Designing a nanobody against a CBS domain-containing protein

The target is a CBS domain-containing protein from Gammaproteobacteria: MHVADIMTTRLATIAMDDRLETIKEIFDQAPFRHLLVVEEGELVGVLTDTDLFQALSPYLGSQTEQLRDVQTLHKRAHQVMTRHPITVSPRMSLQAAASLMLDKGVSCLPVLDNGELVGIVTWKDLLRACINQGCFQG

The starting nanobody, numbered sequentially rather than by an antibody scheme: EVQLVESGGGLVQTGDSLRLSCAASGSTREFDSMAWFRQAPGKQRELVARVFWFGVTSYADFAKVRFTISRDTAKQTVYLQMSSLRPEDTAVYYCAVFIGADQYWGQGTQVTVSS

The predicted pose of the binder on its target:
């Protein structure tokens, strides 16, 4: 099996200048935890719910919220995203993709085919494929 | 090729409402999201509202109370309902659709709000 067989092709993409407020609204409502940052037809970064959490004030929505806490929502995607994300080919094996995630300490891999963004594969996708193939059988 | 046709712009008075429409055609792929942007003279283009394929909507601060984005998936059409219009809403409003990293833009429709 290869990355193309299990990757997600309906993507959630945002722009470099999107505010964290918009990104928070997406993560509050969506089941996925990774956003792809694109600019002028090219993948430029990846932004996770962890990236968002660490960039926002811990006092947002609390009784002690102040104006400076609300201002953290005005930060832009490019200020918090991971630049130059590690990417894979749709033809990469699932074993190689899993090894790459572990070796590089990343939880998702954007998929490029000849420079074009075609999908994303996550550690959950790999785990699901492994379960479906019976990889935990004795 | 994806083609976008905006309509519904015009000259209105402060406090009026307008509904913008954008019909998309020419794509064999499903859109990841559809959006409205606007550009006033001498300013940078800015997001007004966006709707994703999974149903989530997102709005700029100035739009959150007064504007509503919606889509008709069967017609591949996105709408922007604008209410309580103000002179600072005067701009060219652009429809955009997103497929992966690709963006497709309409020609824009002028909205002018007089006092």
């Amino acid at each position: 099996m290869h990355v193309a067989d299990i990757m997600t092709t309906r993507l959630a993409t945002i722009a470099m200048d999107d505010r964290l407020e918009t990104i928070k609204e997406i993560f509050d409502q969506a089941p996925f935890r990774h956003l792809l940052v694109v600019e002028e037809g090219e993948l430029v970064g990846v932004l996770t719910d962890t990236d968002l959490f660490q960039a926002l004030s811990p006092y947002l929505g609390s009784q002690t919220e102040q104006l400076r806490d609300v201002q953290t929502l005005h930060k832009r995607a490019h200020q918090v995203m991971t630049r130059h994300p590690i990417t894979v080919s749709p033809r990469m094996s699932l074993q190689a993709a899993a090894s790459l995630m572990l070796d590089k300490g990343v939880s998702c891999l954007p998929v490029l085919d000849n420079g074009e963004l075609v999908g994303i594969v996550t550690w959950k996708d790999l785990l699901r494929a492994c379960i479906n193939q019976g990889c935990f059988q004795g | 090729e994806v083609q976008l046709v905006e309509s519904g712009g015009g000259l209105v008075q402060t406090g009026d409402s307008l509904r913008l429409s954008c019909a998309a055609s020419g794509s064999t792929r499903e859109f990841d999201s559809m959006a409205w942007f606007r550009q006033a003279p001498g300013k940078q283009r800015e997001l007004v509202a966006r709707v994703f394929w999974f149903g989530v909507t997102s709005y700029a601060d100035f739009a959150k109370v007064r504007f509503t984005i919606s889509r008709d998936t069967a017609k591949q059409t996105v709408y922007l309902q604008m209410s309580s219009l103000r002179p600072e809403d005067t701009a060219v409003y652009y429809c955009a659709v997103f497929i992966g990293a690709d963006q497709y833009w309409g020609q824009g429709t002028q909205v002018t709000v007089s006092s």

All structures and effects on binding described here come from computation, not experiment.

1. Asp32Ala/Phe52Leu sharply decreases predicted affinity. In the starting nanobody, Asp32 of CDR1 forms a salt bridge with target Arg10 and a hydrogen bond to the Leu11 backbone, while Phe52 of CDR2 rests against target Ile26. The variant has no reliable binding pose. Removing polar bonds and shrinking a hydrophobic side chain could both contribute.

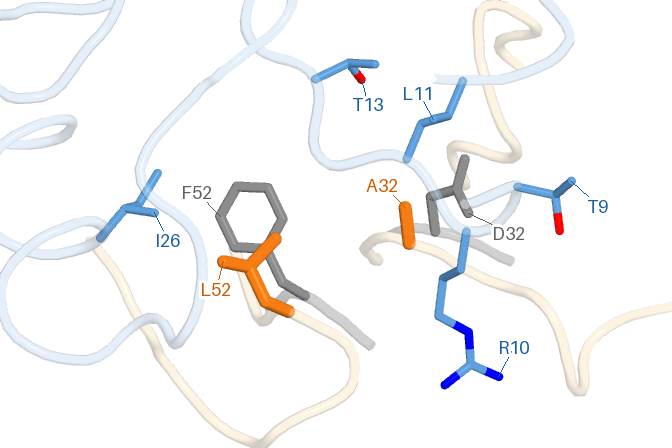
Asp32Ala/Phe52Leu near target Arg10, Leu11 and Ile26, with old side chains gray, new ones orange and target residues blue. Here and below, any dashes link polar atoms that lie close in one sampled model; the description keeps to bonds found in a majority of the models.

2. With Phe31Val/Phe52Ala/Val56Ile/Ser58Arg, predicted affinity decreases greatly. The nanobody sits differently: Ala52 makes no lasting contact, and Ile56 lies against target Ile14 and Thr22 instead of Ile26 and Gln29. Val31 keeps the backbone hydrogen bond to target Arg10, and Arg58 pairs with target Asp18, but the new salt bridge apparently cannot offset the rearrangement.

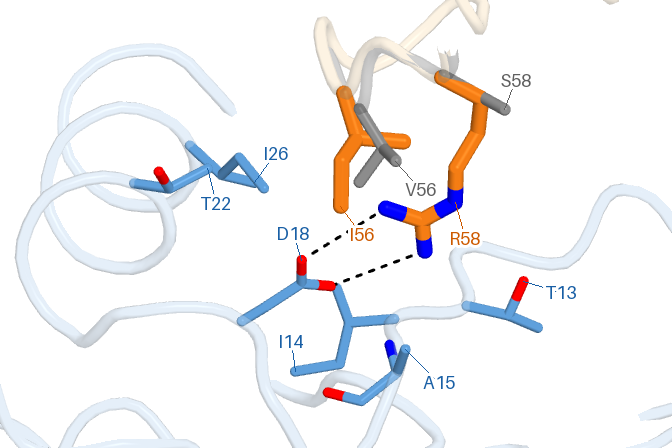
Val56Ile and Ser58Arg near target Ile14, Asp18 and Thr22, with the old binder laid onto the new pose.

3. Ser58Thr increases predicted affinity. In CDR2, serine only grazes target Thr22 and Glu25, whereas threonine fits against Thr22 and Ile26. Its extra methyl group probably improves packing on this helix while preserving a small, polar side chain. Binder Arg50 also gains a hydrogen bond to target Thr13. This variant becomes the best design so far.

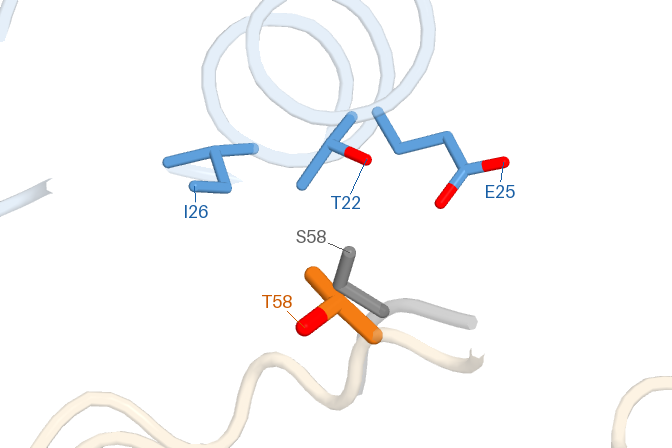
Ser58Thr beside target Thr22, Glu25 and Ile26.

4. Predicted affinity increases again with Glu30Pro/Asp102Asn, and both substitutions are carried forward. Proline lies against target Arg10, as glutamate did, and may stiffen CDR1. In CDR3, Asn102 removes a negative charge near target Glu116 and brushes Gly41, while binder Ala101 gains contact with target Glu42. Either loop rigidity or relief of repulsion could explain the gain.

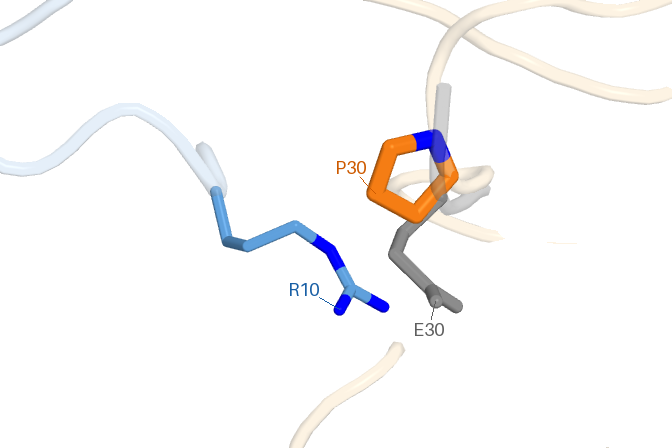
Glu30Pro beside target Arg10.

5. Asp32Asn decreases predicted affinity. The neutral amide gives up the salt bridge to target Arg10 and the hydrogen bond to the Leu11 backbone, and only skims Leu11 and Thr13. Binder Arg50 trades a hydrogen bond to target Thr13 for a salt bridge with Asp18. In this setting, the new contacts seem not to repay the loss of aspartate's bonds.

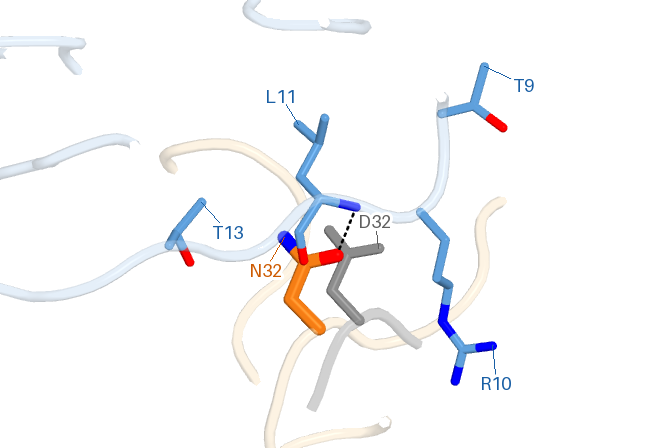
Asp32Asn beside target Arg10, Leu11 and Thr13.

6. Pro30His/Phe31Tyr/Phe52Asp/Tyr59Trp causes a large decrease in predicted affinity, and no dependable pose emerges. Binder residues 30 and 31 previously met target Arg10, while Tyr59 had no stable contact. Putting a carboxylate where Phe52 covered hydrophobic target Ile26 is a plausible cause, although the substitutions cannot be judged separately.

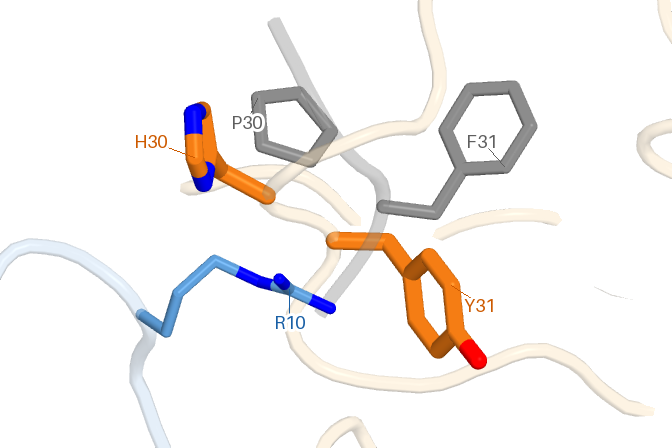
Pro30His and Phe31Tyr near target Arg10, with the variant laid onto the earlier design's pose.

7. For Phe31Ile/Asp32Asn, predicted affinity decreases. Ile31 retains the hydrogen bond to target Arg10, which uses the binder's backbone and so needs no particular side chain. Asn32 again loses aspartate's polar bonds. Binder Arg29 gains a hydrogen bond to the target Leu117 backbone, but the result otherwise resembles variant 5.

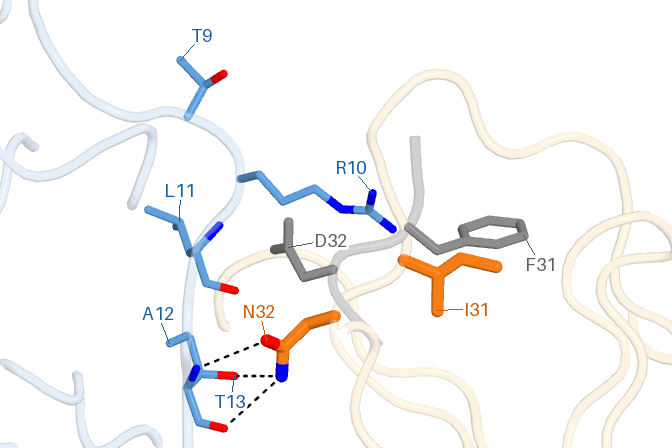
Phe31Ile/Asp32Asn near target Arg10, Leu11 and Thr13.

8. Arg50Lys/Phe54Leu decreases predicted affinity substantially. In CDR2, Lys50 pairs with target Asp18 in place of arginine's hydrogen bonds to Thr13. Phe54 spanned target Ala12, Ile26, Ala30 and Phe32; leucine reaches only Ala30 and Phe32, suggesting that it is too small for this hydrophobic patch. Binder Asp32 and Trp53 also lose their hydrogen bonds to the target Leu11 backbone.

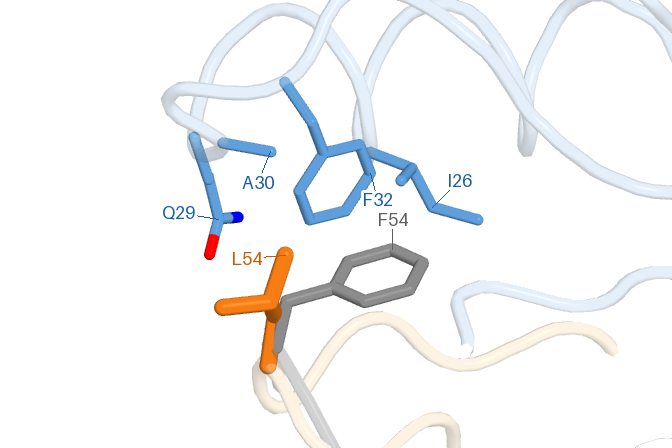
Phe54Leu near target Ile26, Ala30 and Phe32, with the old binder laid onto the new pose.

9. A steep decrease in predicted affinity follows Pro30Trp/Trp53Glu/Val56Tyr/Ala101Leu. No convincing pose remains, so any explanation is tentative. Glutamate removes the Trp53 ring that lay against target Arg10, and the other substitutions add bulk at existing contacts. Ala101, for example, already nestles among target Val38, Gly41, Glu42 and Leu117, where leucine may not fit.

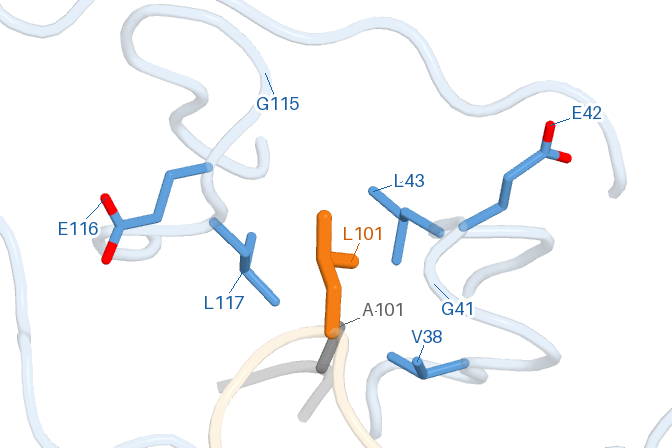
Ala101Leu among target Val38, Gly41, Glu42 and Leu117.

10. Phe52Lys decreases predicted affinity greatly and leaves the complex without a well-defined pose. This single substitution isolates the importance of binder position 52. The phenyl ring covered target Ile26, and burying a charged amino group against that nonpolar surface would probably cost favorable interactions with water.

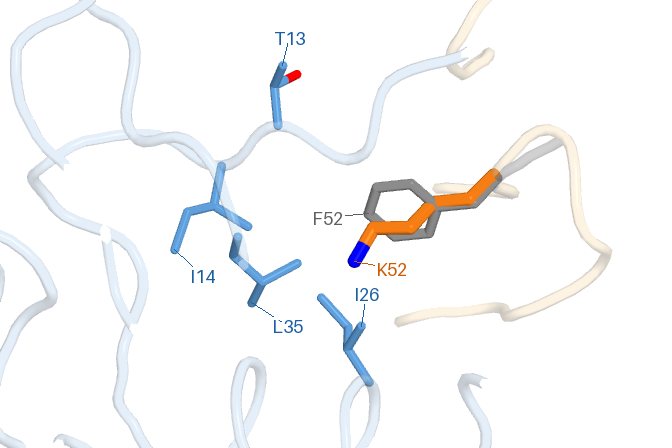
Phe52Lys near target Ile14 and Ile26, with the variant laid onto the earlier design's pose.

11. Predicted affinity decreases markedly with Arg50Gly/Phe52Met. Methionine keeps a hydrophobic contact with target Ile26 and also reaches Ala12, but glycine cannot reproduce arginine's hydrogen bonds to target Thr13. Binder Trp53 loses its bond to the target Leu11 backbone, and binder Phe54 leaves Ala12. Simply keeping position 52 nonpolar therefore appears insufficient here.

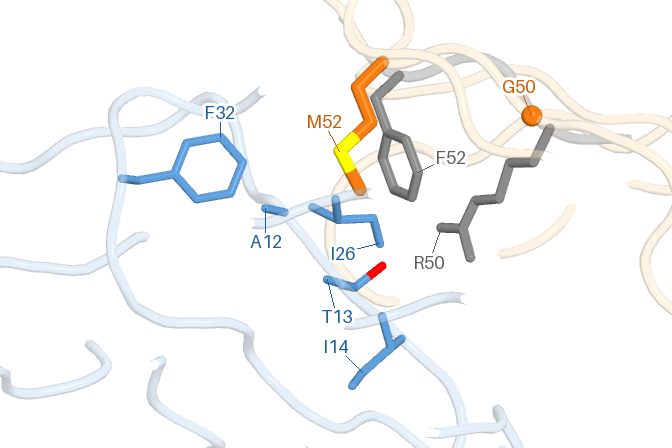
Arg50Gly/Phe52Met near target Ala12, Thr13 and Ile26.

12. Asp32Asn/Gly100Gln/Ala101Ser/Asn102Leu brings a large decrease in predicted affinity. Gln100 adds hydrogen bonds to the backbone of target Thr9 and Val118, where glycine hardly made contact. However, Ser101 retains only Leu117 of alanine's target partners, Leu102 merely grazes target Glu116, and Asn32 lacks the Arg10 salt bridge. Binder Arg50 and Trp53 also lose hydrogen bonds, so the new bonds may come at the expense of the wider fit.

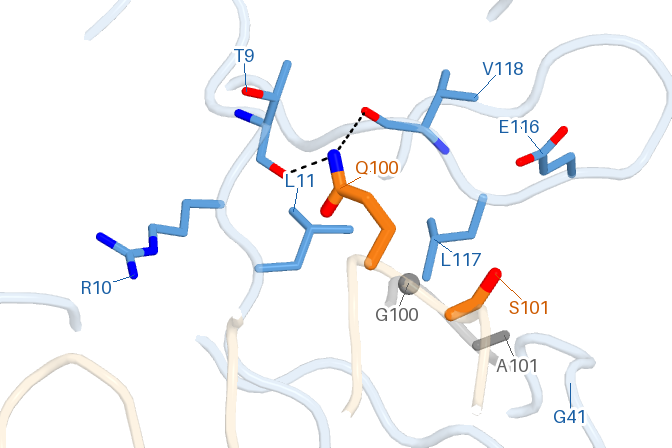
Gly100Gln and Ala101Ser near target Thr9, Leu11, Leu117 and Val118.

13. With Phe52Ile/Phe54Val/Tyr59Asn/Gly100Asn, predicted affinity decreases. Ile52 still meets target Ile26, but Val54 holds only target Phe32 out of the patch that phenylalanine covered. Asn59 lightly touches target Glu25. Asn100 lies against target Leu11 and Leu117 and bonds to the latter's backbone, which apparently does not compensate for the reduced packing and binder Arg50's lost bonds to target Thr13.

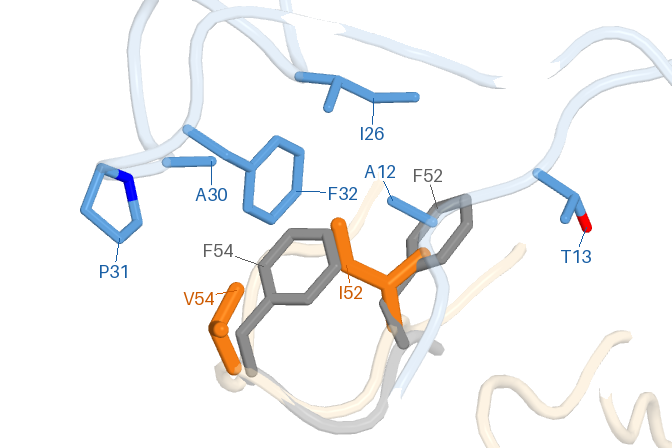
Phe52Ile and Phe54Val near target Ala12, Ile26 and Phe32.

14. Val56Phe/Asn102Tyr decreases predicted affinity sharply. The substituted residues' own contacts do not explain this: Phe56 still meets target Ile26 and Gln29, and Tyr102 makes fuller contact with target Gly41. Elsewhere, binder Phe54 loses target Ala12 and Ile26, and binder Trp53 loses its hydrogen bond to target Leu11. The added bulk may displace these neighbors.

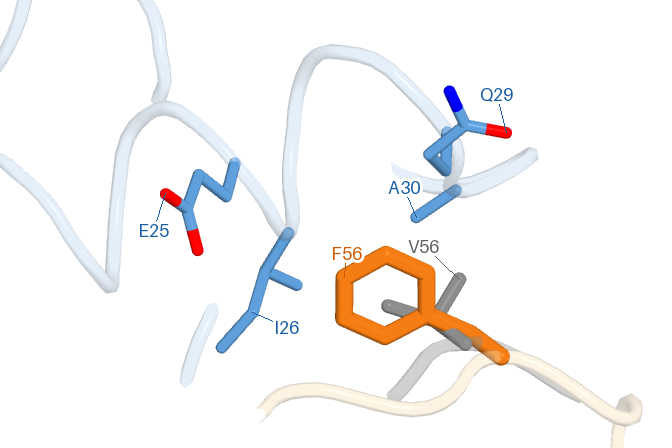
Val56Phe beside target Ile26 and Gln29.

15. Predicted affinity decreases with Val56Thr/Thr57Asn. Threonine resembles valine in shape but has a hydroxyl in place of a methyl group; it keeps contact with target Gln29 and loses Ile26. Asn57 adds only a glancing contact with Gln29, and binder Ala101 loses target Glu42. The nonpolar valine seems the better match for Ile26.

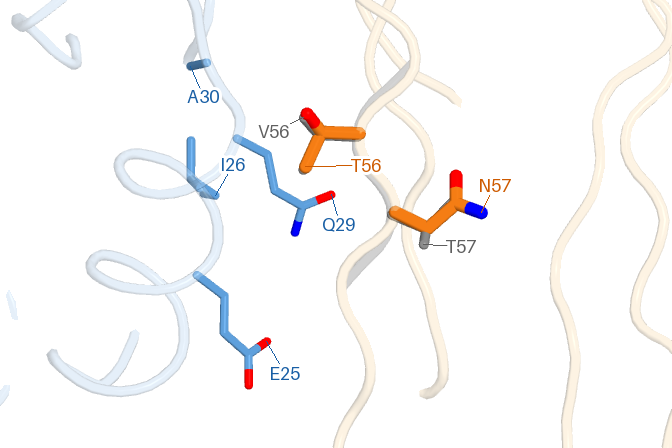
Val56Thr/Thr57Asn beside target Ile26 and Gln29.

16. Asp32Glu/Phe54Tyr/Thr58Leu/Tyr59Thr greatly decreases predicted affinity. Glu32 keeps the charge and the bond to the target Leu11 backbone, but forms no salt bridge with Arg10. Tyr54 contacts only target Phe32, perhaps because its hydroxyl suits the hydrophobic patch poorly. Leu58 extends its packing to target Glu25, and Thr59 remains out of contact. Binder Lys64 also loses its salt bridge with target Glu21.

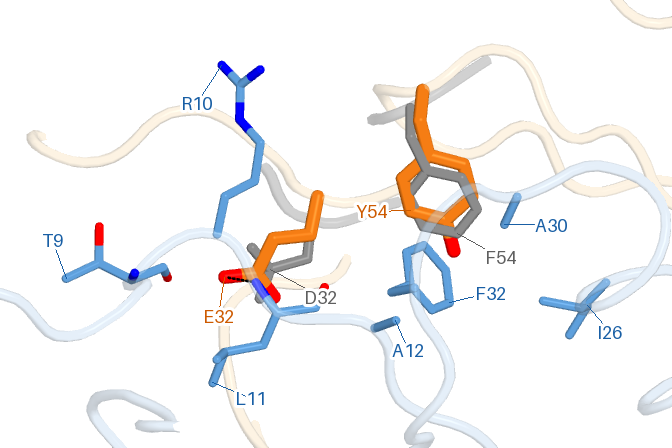
Asp32Glu and Phe54Tyr near target Arg10, Leu11, Ile26 and Phe32.

17. Phe31Ile/Asp32Asn/Thr58Asp/Phe98Gly increases predicted affinity and becomes the best design so far. As in variant 7, Asn32 gives up the target Arg10 salt bridge, while binder Arg29 bonds to the target Leu117 backbone and binder Arg50 pairs with target Asp18. That variant lost ground, so the difference lies in Thr58Asp, Phe98Gly or both. Asp58 gains a hydrogen bond to target Thr22, and Arg50 may offset its repulsion from nearby Asp18. Position 98 has no stable target contact before or after, so any effect there is probably indirect, through the shape of CDR3.

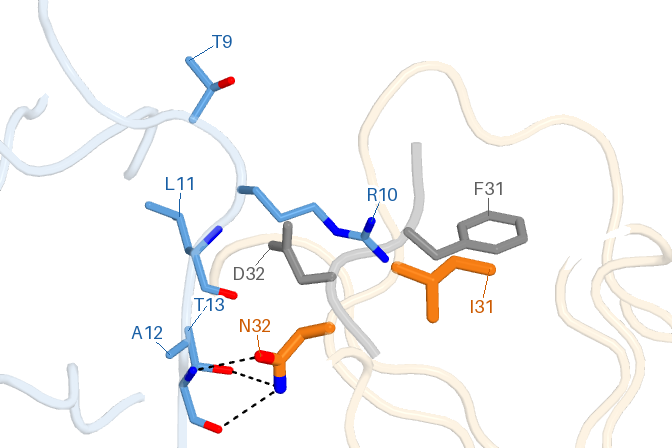
Phe31Ile and Asp32Asn near target Arg10, Leu11 and Thr13.

18. Phe52His/Ala101Asn produces a large decrease in predicted affinity. Phe52 lay against target Ile14 and Ile26, which the more polar histidine scarcely reaches. Asn101 hydrogen-bonds to the backbone of target Gly41, Gly115 and Leu117 but loses contact with Glu42. Weaker hydrophobic packing at position 52 is a likely cause, though a cost from Asn101 cannot be excluded.

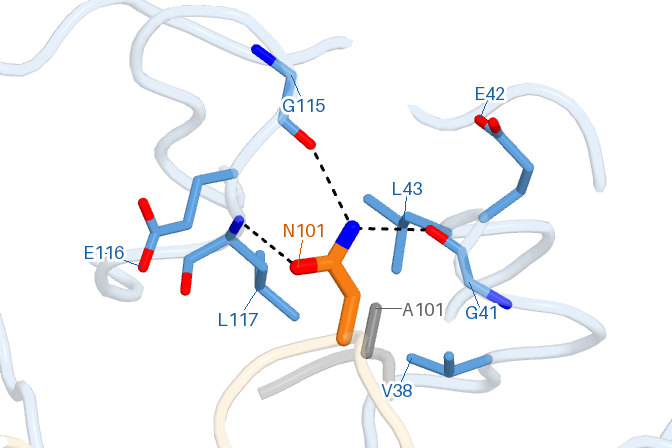
Ala101Asn among target Val38, Gly41, Gly115 and Leu117.

The best design overall is variant 17, Glu30Pro/Phe31Ile/Asp32Asn/Ser58Asp/Phe98Gly/Asp102Asn relative to the start, with a confidently modelled interface and much higher predicted affinity: EVQLVESGGGLVQTGDSLRLSCAASGSTRPINSMAWFRQAPGKQRELVARVFWFGVTDYADFAKVRFTISRDTAKQTVYLQMSSLRPEDTAVYYCAVGIGANQYWGQGTQVTVSS

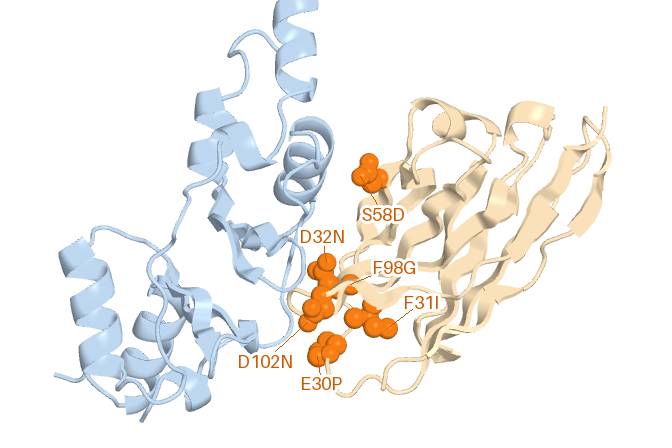
The final complex, with the target pale blue, the binder pale orange and side chains that differ from the start as orange spheres.

Against this target, the predictions favor a hydrophobic CDR2 core. Binder Phe52 covers target Ile14 and Ile26, Phe54 spans Ala12, Ile26 and Phe32, and the compact Val56 meets Glu25, Ile26 and Gln29. Binder Trp53 lies against target Arg10 and Phe32 and bonds to the Leu11 backbone. Every variant altering these positions fares worse, although only Phe52Lys is tested alone. In CDR3, the small Ala101 suits the site between target Val38, Gly41, Glu42 and Leu117.

Around this core, the predictions favor complementary polar groups: binder Arg29, Arg50, Asp61 and Lys64 pair with target Glu116, Asp18, Arg19 and Glu21, respectively. Binder position 58 does well with threonine or aspartate beside target Thr22, and Pro30 and the backbone of residue 31 hold target Arg10. The salt bridge from binder Asp32 helps in one setting but is dispensable in another. The changes to avoid appear to be charged or polar residues at binder position 52, smaller or hydroxylated rings and shorter side chains at 54, extra bulk at 56 and 101, and new hydrogen bonds gained at the cost of hydrophobic packing.